# Refining a minibinder against an anti-sigma factor antagonist

The target is an anti-sigma factor antagonist from Nonomuraea, possibly a single domain of the full protein.

Target sequence: MIVRPDGEGTVLLAGELDTLGARVLREHLESWFLRPSGRRLVLDASAVTFMDVAGLRVLVWAHERLGESGGELVLRRPAHPVLRLLDVCGPHGLVIDLD

Starting binder, a helical minibinder of 87 residues: PFMSDFDRIVEKLESNEDPYKVKEELIVILRKYLGDTDKLKFAVRQADSIFKGIILKYEANGGIVVLDEEARQNLPDLYKLLVPLIN

Predicted complex (target, then binder):
């Protein structure tokens, strides 16, 4: 799992968002949340090749955490494996940007 | 629901629960999908990924996985219960 900042509140995700990937992402986002300026966070998931429920839990956590501080999480261009899990799991509350 | 079933298993990463007990719970969950081949294949992939994470976390926290060598080699046995659906 690669987590790479792309400036201006965008983070690029690549690889497997599984138990280990979820931990890596959570650690990066916890550090990101310490910054005074970020109200909108875009997670580009176009290069995510797999996601399990542990990964989904981190996305939901980040969404709720940002919402508590008046911010917004946007999941951008989720790849097919990500969309499949979201579909099977039903309502998740995440903001999706397919463009 | 799919989410709630696996959500309970993922919570065990924080409780450092015995992987053998987690394996039994995963089998119970997977049996719910026996009538839906596509969803079953998807659920098996989810279960396998999460179970590997459970084992790694348990051992990293000083836990000892007391599985015989055959049991460890048969972690993919979730697939063998479902052989017609995996292949």
């Amino acid at each position: 799992m690669i987590v790479r900042p792309d400036g201006e509140g965008t983070v690029l995700l690549a690889g497997e968002l599984d138990t280990l990937g979820a931990r890596v992402l959570r650690e990066h986002l916890e550090s990101w949340f310490l910054r005074p300026s970020g109200r909108r966070l875009v997670l580009d998931a176009s290069a995510v090749t797999f996601m399990d429920v542990a990964g989904l839990r981190v996305l939901v956590w980040a969404h709720e955490r940002l919402g508590e501080s008046g911010g917004e999480l946007v999941l951008r261009r989720p790849a097919h494996p990500v969309l499949r899990l979201l579909d099977v799991c039903g309502p998740h509350g995440l903001v999706i940007d397919l463009d | 629901p799919f989410m709630s079933d696996f959500d309970r298993i993922v919570e065990k990463l924080e409780s450092n629960e015995d992987p053998y007990k987690v394996k039994e719970e995963l089998i119970v969950i997977l049996r719910k999908y026996l009538g839906d081949t596509d969803k079953l294949k998807f659920a098996v992939r989810q279960a396998d990924s999460i179970f590997k994470g459970i084992i790694l976390k348990y051992e990293a926290n000083g836990g000892i996985v007391v599985l015989d060598e055959e049991a460890r080699q048969n972690l993919p046995d979730l697939y063998k219960l479902l052989v017609p659906l995996i292949n």

The site on the target combines nonpolar helix residues (Val53, Ala54, Leu85, Val88, Cys89) with Thr19, Arg57, Arg84 and a loop running from Phe50 to Asp52. The starting binder meets it with helices 1 and 3.

All structures and binding outcomes here are computed, not measured. Each variant is built on and compared with the template, the best design so far.

## 1. F42L

F42L seems to enhance predicted affinity, so this variant becomes the template. On binder helix 3, Phe42 lies against the target's Arg84, Leu85 and Val88. Leucine gives up Arg84 but keeps the nonpolar pair, and binder Gln46 now reaches target Leu85. The smaller side chain may let the helix settle more snugly.

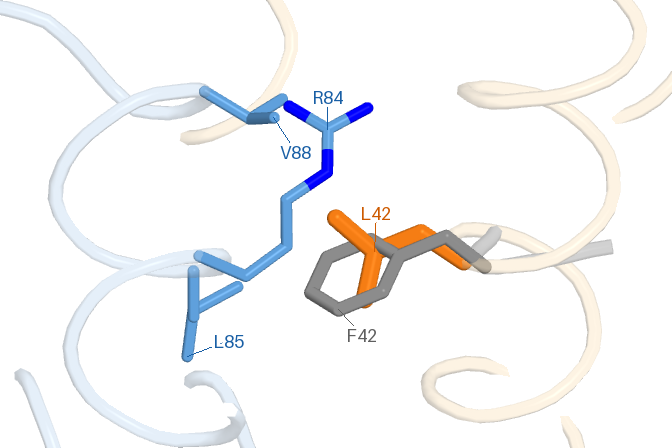
F42L beside target Arg84, Leu85 and Val88, with the old side chain gray, the new one orange and target residues blue. Each close-up shows one of several predicted models, with close polar atoms joined by dashes; the text goes by what most predictions agree on, which may be fewer bonds.

## 2. Q46M+I50Y

With Q46M+I50Y applied, predicted binding is greatly reduced, and no reliable complex emerges. Binder Gln46 hydrogen-bonds to the target backbone at Met51 and Val53, which methionine's side chain cannot replicate. Binder Ile50 rests on target Asp52, where tyrosine may be too bulky. Either substitution could be responsible.

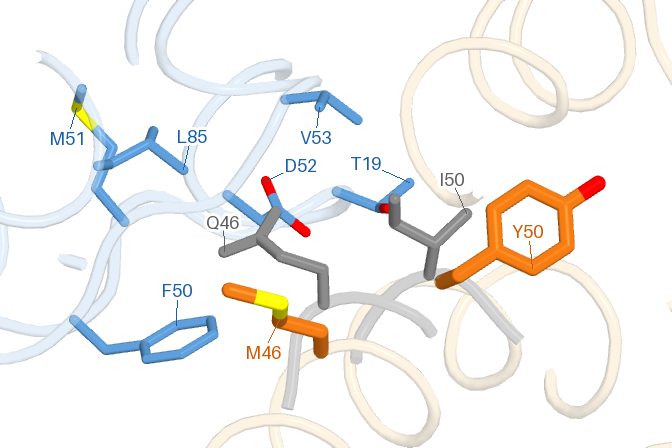
Q46M+I50Y near target Thr19, Phe50 to Val53, and Leu85.

## 3. G53N

The likely effect of G53N is that binding gets much weaker. Gly53, on binder helix 3, only grazes target Thr19, while asparagine packs against it. However, binder Met3 and Val10 lose target Val53, and binder Glu11 loses its salt bridge to target Arg57. In this pose, the added bulk may pry helix 1 away.

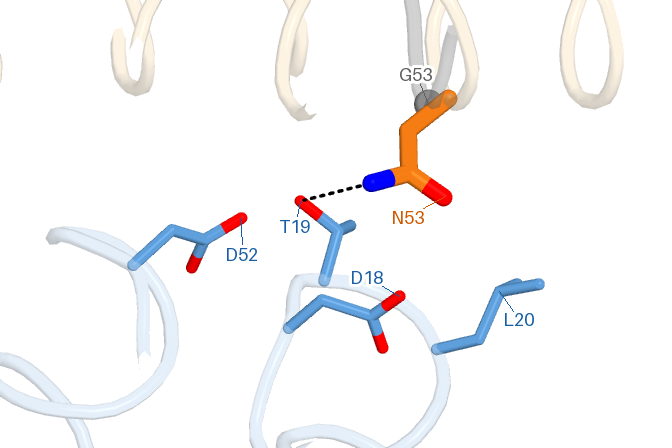
G53N near target Asp18, Thr19, Leu20 and Asp52.

## 4. V10Y+S49W

With V10Y+S49W, this binder is predicted to grip the target far worse, with no dependable pose. Binder Val10 sits against target Val53, Ala54 and Arg57. Binder Ser49 touches target Phe50 and hydrogen-bonds to Asp52. Large rings plausibly overcrowd one or both spots.

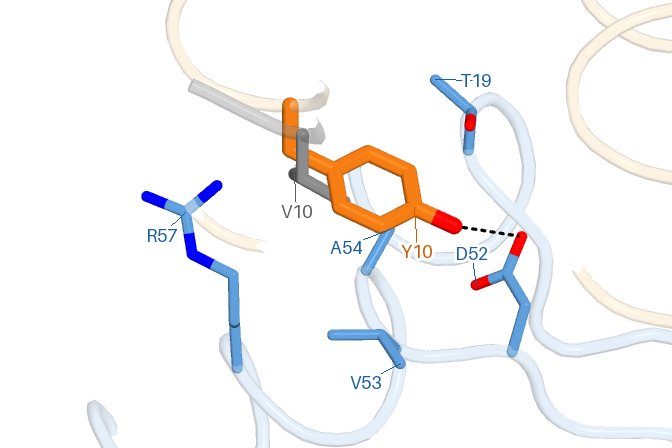
V10Y near target Thr19, Asp52, Val53, Ala54 and Arg57.

## 5. F6Q+Q46E

For the F6Q+Q46E variant, we'd expect binding to be much weaker than the template's, and its placement is uncertain. The binder loses the Phe6 ring that covers target Val53. Glutamate at 46 keeps glutamine's shape but lacks its hydrogen-bond donor and brings negative charge beside target Asp52. Both changes could hurt.

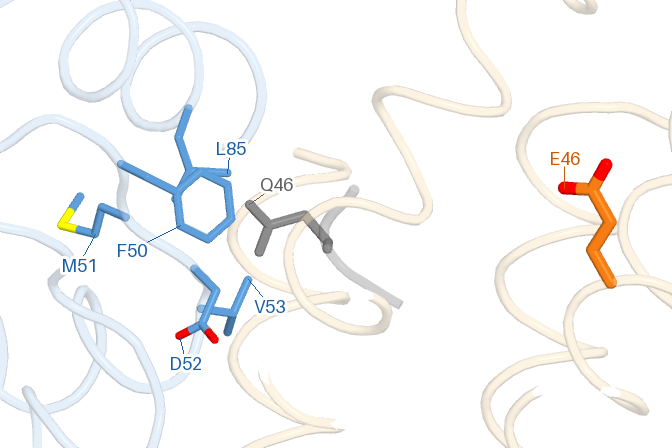
Q46E, laid onto the template's pose, near target Phe50 to Val53 and Leu85.

## 6. S49V

In silico, S49V should sharply lower affinity for the target, and no convincing complex forms. This lone substitution removes the binder hydroxyl that bonds to target Asp52 and puts a branched, nonpolar group beside the carboxylate. Position 49 apparently needs to be small, polar or both.

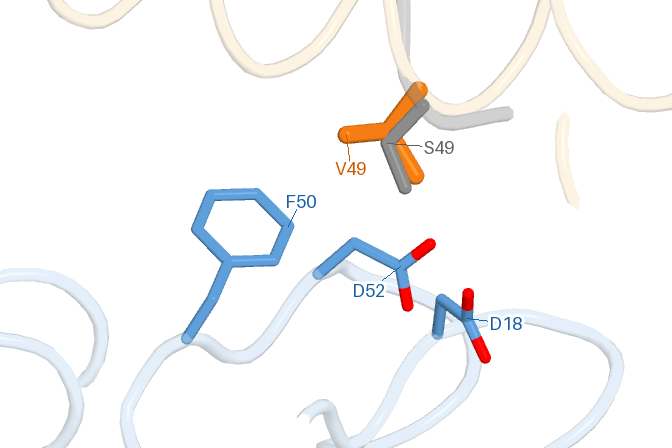
S49V near target Asp18, Phe50 and Asp52.

## 7. V10Y+G53H

V10Y+G53H seems to diminish predicted affinity severely, leaving no trustworthy pose. Tyrosine again replaces the compact binder valine facing target Val53, Ala54 and Arg57, while histidine adds a ring near target Thr19. Crowding is plausible, though neither substitution is tested alone.

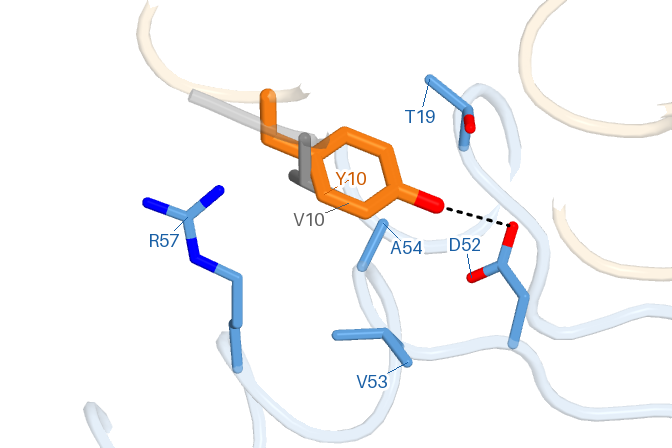
V10Y beside target Thr19, Asp52, Val53, Ala54 and Arg57.

## 8. L42E+R45H

With L42E+R45H applied, binding to the target is predicted to be reduced. Binder Glu42 forms a salt bridge with target Arg84 but abandons Leu85 and Val88. Binder His45 touches target Phe50, as arginine did.

The pose shifts: binder Glu70 pairs with target Arg23, while binder Phe2 and Met3 lose nonpolar contacts. The new charge pairs apparently do not repay the lost packing.

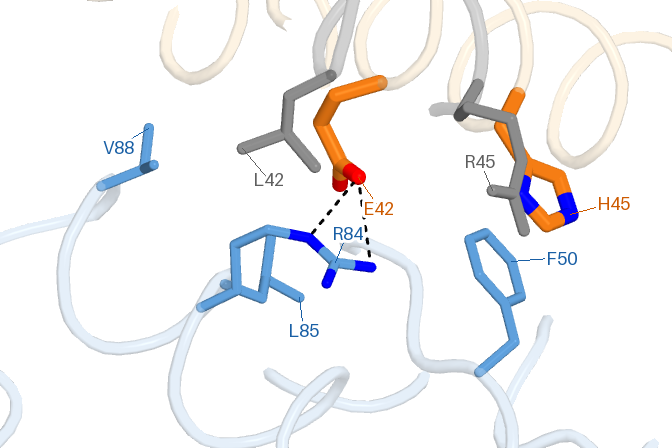
L42E+R45H near target Phe50, Arg84, Leu85 and Val88.

## 9. L42F+L56F

The likely effect of L42F+L56F is that binding gets weaker. Restoring binder Phe42 recovers the contact with target Arg84 but separates binder Gln46 from target Leu85, reversing variant 1. Binder position 56 touches target Leu20 with either side chain. The reversion may be enough to explain the decline.

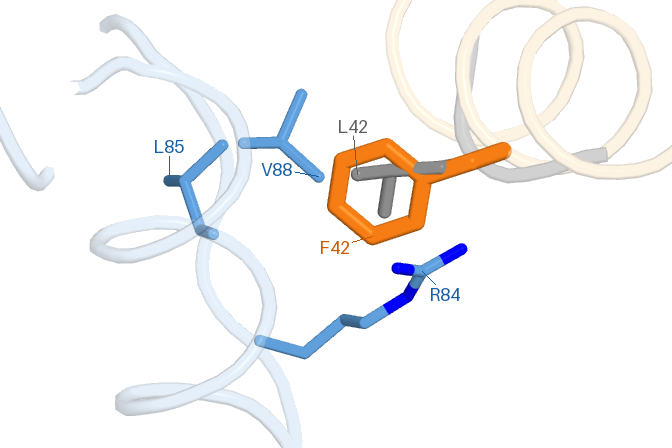
L42F beside target Arg84, Leu85 and Val88.

## 10. K39Q+Q46I

With K39Q+Q46I, the modelled binder grips the target much worse and finds no reliable position. Binder Lys39 only brushes target Arg84 and Val88, so suspicion falls on Ile46, whose side chain cannot hydrogen-bond to the target backbone. Still, every Gln46 replacement so far comes with another substitution.

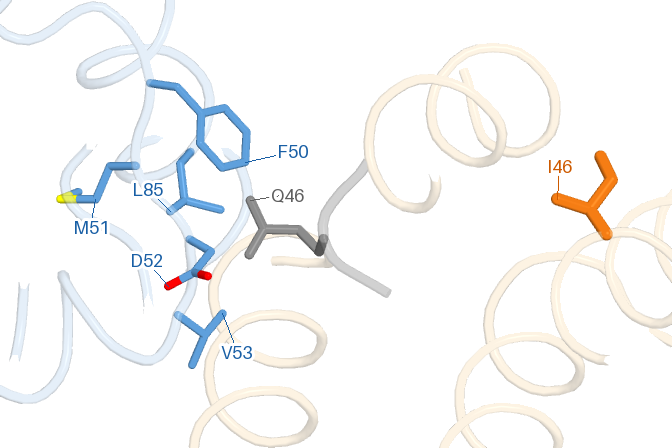
Q46I, laid onto the template's pose, near target Phe50 to Val53 and Leu85.

## 11. F2Y

For the F2Y variant, we'd expect binding to be on par with that of the template, which stays. Binder Phe2 touches target Val88, whereas tyrosine finds no lasting partner. The pose shifts, and binder Met3 loses its packing too. Gains on helix 3 may compensate: binder Leu42 meets target Arg84, Ile50 meets target Val53, and Lys52 pairs with target Glu16.

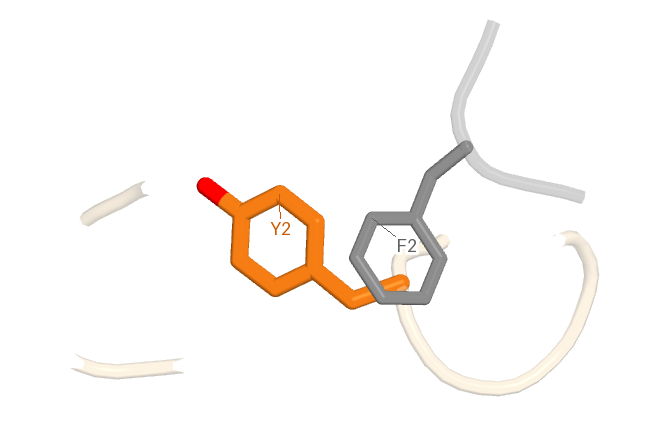
F2Y, with the old binder laid onto the new pose and no target residue close enough to draw.

## 12. E70D+P76V

In silico, E70D+P76V should raise affinity for the target, and both substitutions enter the template. Neither original residue, on binder helix 4, holds a steady target contact. Asp70 now forms salt bridges with target Arg23 and Arg57. Val76 makes no lasting contact, but replacing proline may regularize the helix. Their contributions cannot be separated.

The pose shifts toward helix 4. Binder Gln73 packs against target Arg57 and binder Asn74 hydrogen-bonds to target Thr19, while Phe2 and Met3 on helix 1 shed contacts.

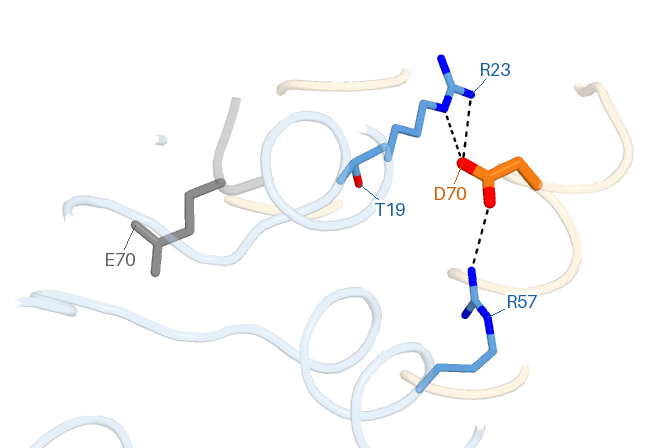
E70D near target Thr19, Arg23 and Arg57, with the old binder laid onto the new pose.

## 13. N74D

N74D seems to leave predicted affinity intact and is not adopted. Binder Asn74 hydrogen-bonds to target Thr19 and Arg57, and aspartate trades this for an Arg57 salt bridge. Target Arg23 loses both its binder partner Asp70 and a repulsive binder neighbor, Lys57. These changes may roughly cancel.

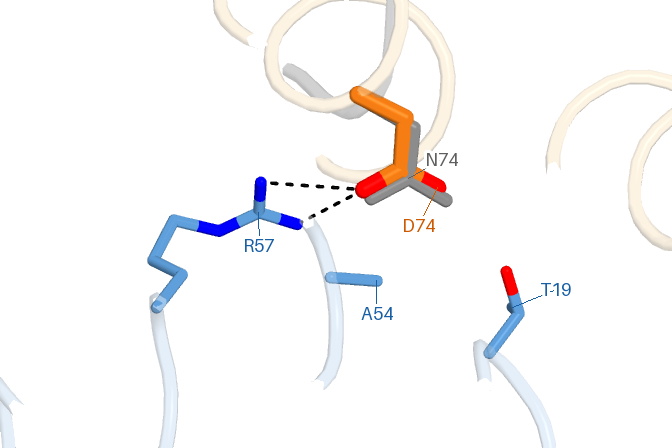
N74D near target Thr19, Ala54 and Arg57.

## 14. N74Y+D77K

With N74Y+D77K applied, predicted binding is drastically reduced, and the pose becomes unreliable. Binder Asp77 lies against target Val53 and pairs with Arg57, so lysine probably turns attraction into repulsion. Tyrosine may also disrupt the hydrogen bonds that binder Asn74 makes.

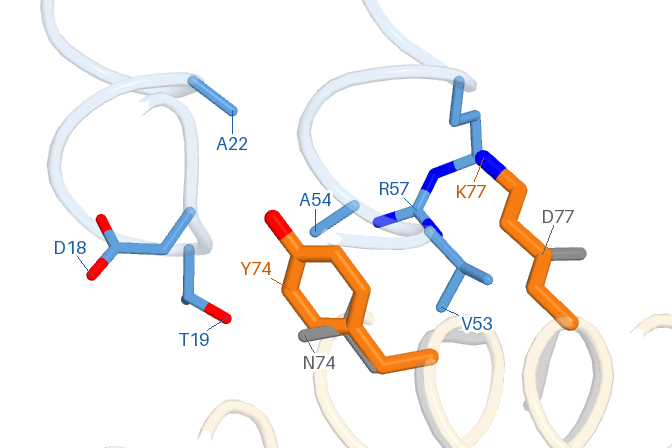
N74Y+D77K, laid onto the template's pose, near target Thr19, Val53, Arg57 and their neighbors.

## 15. G53N+P84K

The likely effect of G53N+P84K is that binding gets stronger, making this the new template. Neither binder Gly53 nor Pro84 has a steady target contact beforehand. Asn53 now packs on target Thr19, while Lys84, on helix 4, lies along target Val88 and hydrogen-bonds to the Cys89 backbone.

G53N alone fares badly in variant 3. The shifted pose may now accommodate it, or Lys84 may outweigh its cost.

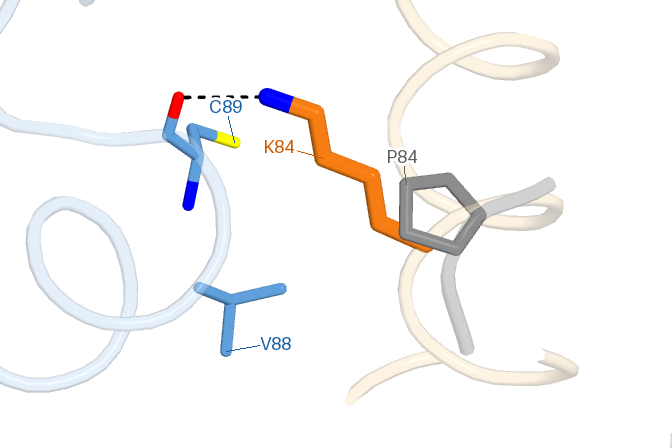
P84K beside target Val88 and Cys89.

## 16. D38L+L81D

With D38L+L81D, this binder is expected to grip the target far worse, and no credible complex appears. Binder Asp38 merely skims target Arg84, but binder Leu81 nestles among target Val53, Leu85, Val88 and Cys89. Placing a charge in that nonpolar patch is the likelier cause.

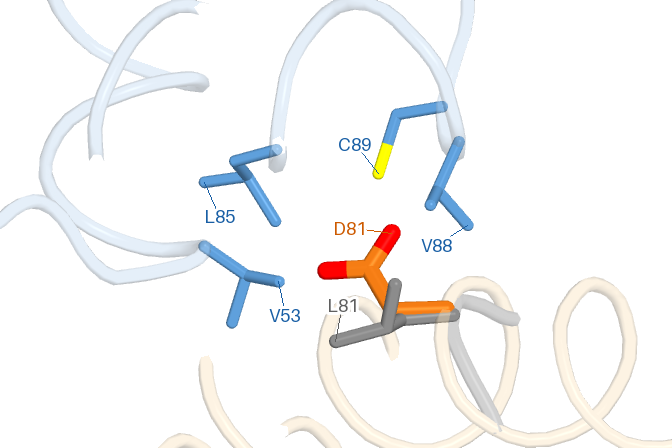
L81D, laid onto the template's pose, among target Val53, Leu85, Val88 and Cys89.

## 17. Q73M

For the Q73M variant, we'd expect binding to match the template's, so binder Gln73 stays. Methionine packs against target Arg57 as glutamine does, and adds a backbone hydrogen bond to it without evident benefit. Either long side chain seems to serve.

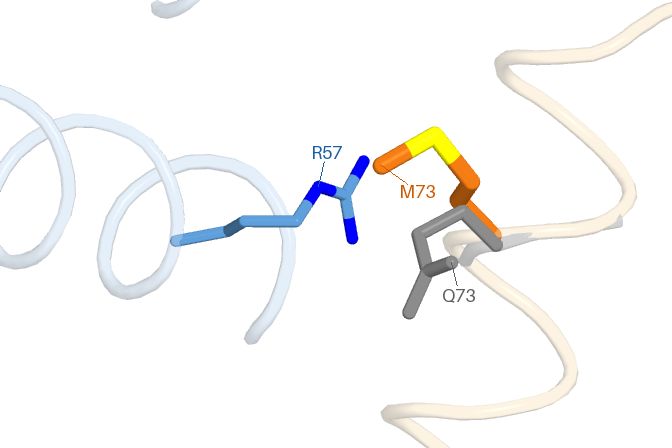
Q73M beside target Arg57.

## The final design and what the target wants

The best design is variant 15, carrying F42L+G53N+E70D+P76V+P84K. It is predicted to bind far better than the start, through a confidently modelled interface on helices 3 and 4.

Final sequence: PFMSDFDRIVEKLESNEDPYKVKEELIVILRKYLGDTDKLKLAVRQADSIFKNIILKYEANGGIVVLDEDARQNLVDLYKLLVKLIN

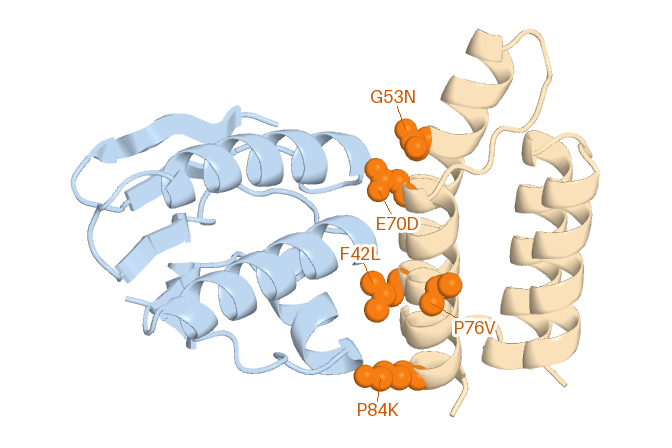
The final complex, with the target pale blue, the binder pale orange and side chains that differ from the start as orange spheres.

On binder helix 3, the predictions favor precise polar contacts with the target loop: Gln46 for the backbone at Met51 and Val53, and a small Ser49 for Asp52. Leucine is preferred over phenylalanine at binder position 42.

On helix 4, they favor acidic Asp70 and Asp77 facing target Arg23 and Arg57, with asparagine or aspartate at 74. Nonpolar Leu81 covers the target's patch of Val53, Leu85, Val88 and Cys89, and a long Lys84 reaches the backbone at its edge.

The predictions argue against bulk or lost hydrogen bonds beside target Asp52, positive charge facing target Arg57, and acids in the nonpolar patch. Much of this evidence comes from paired substitutions, and binder position 53 shows that a substitution must be judged together with its template and partners.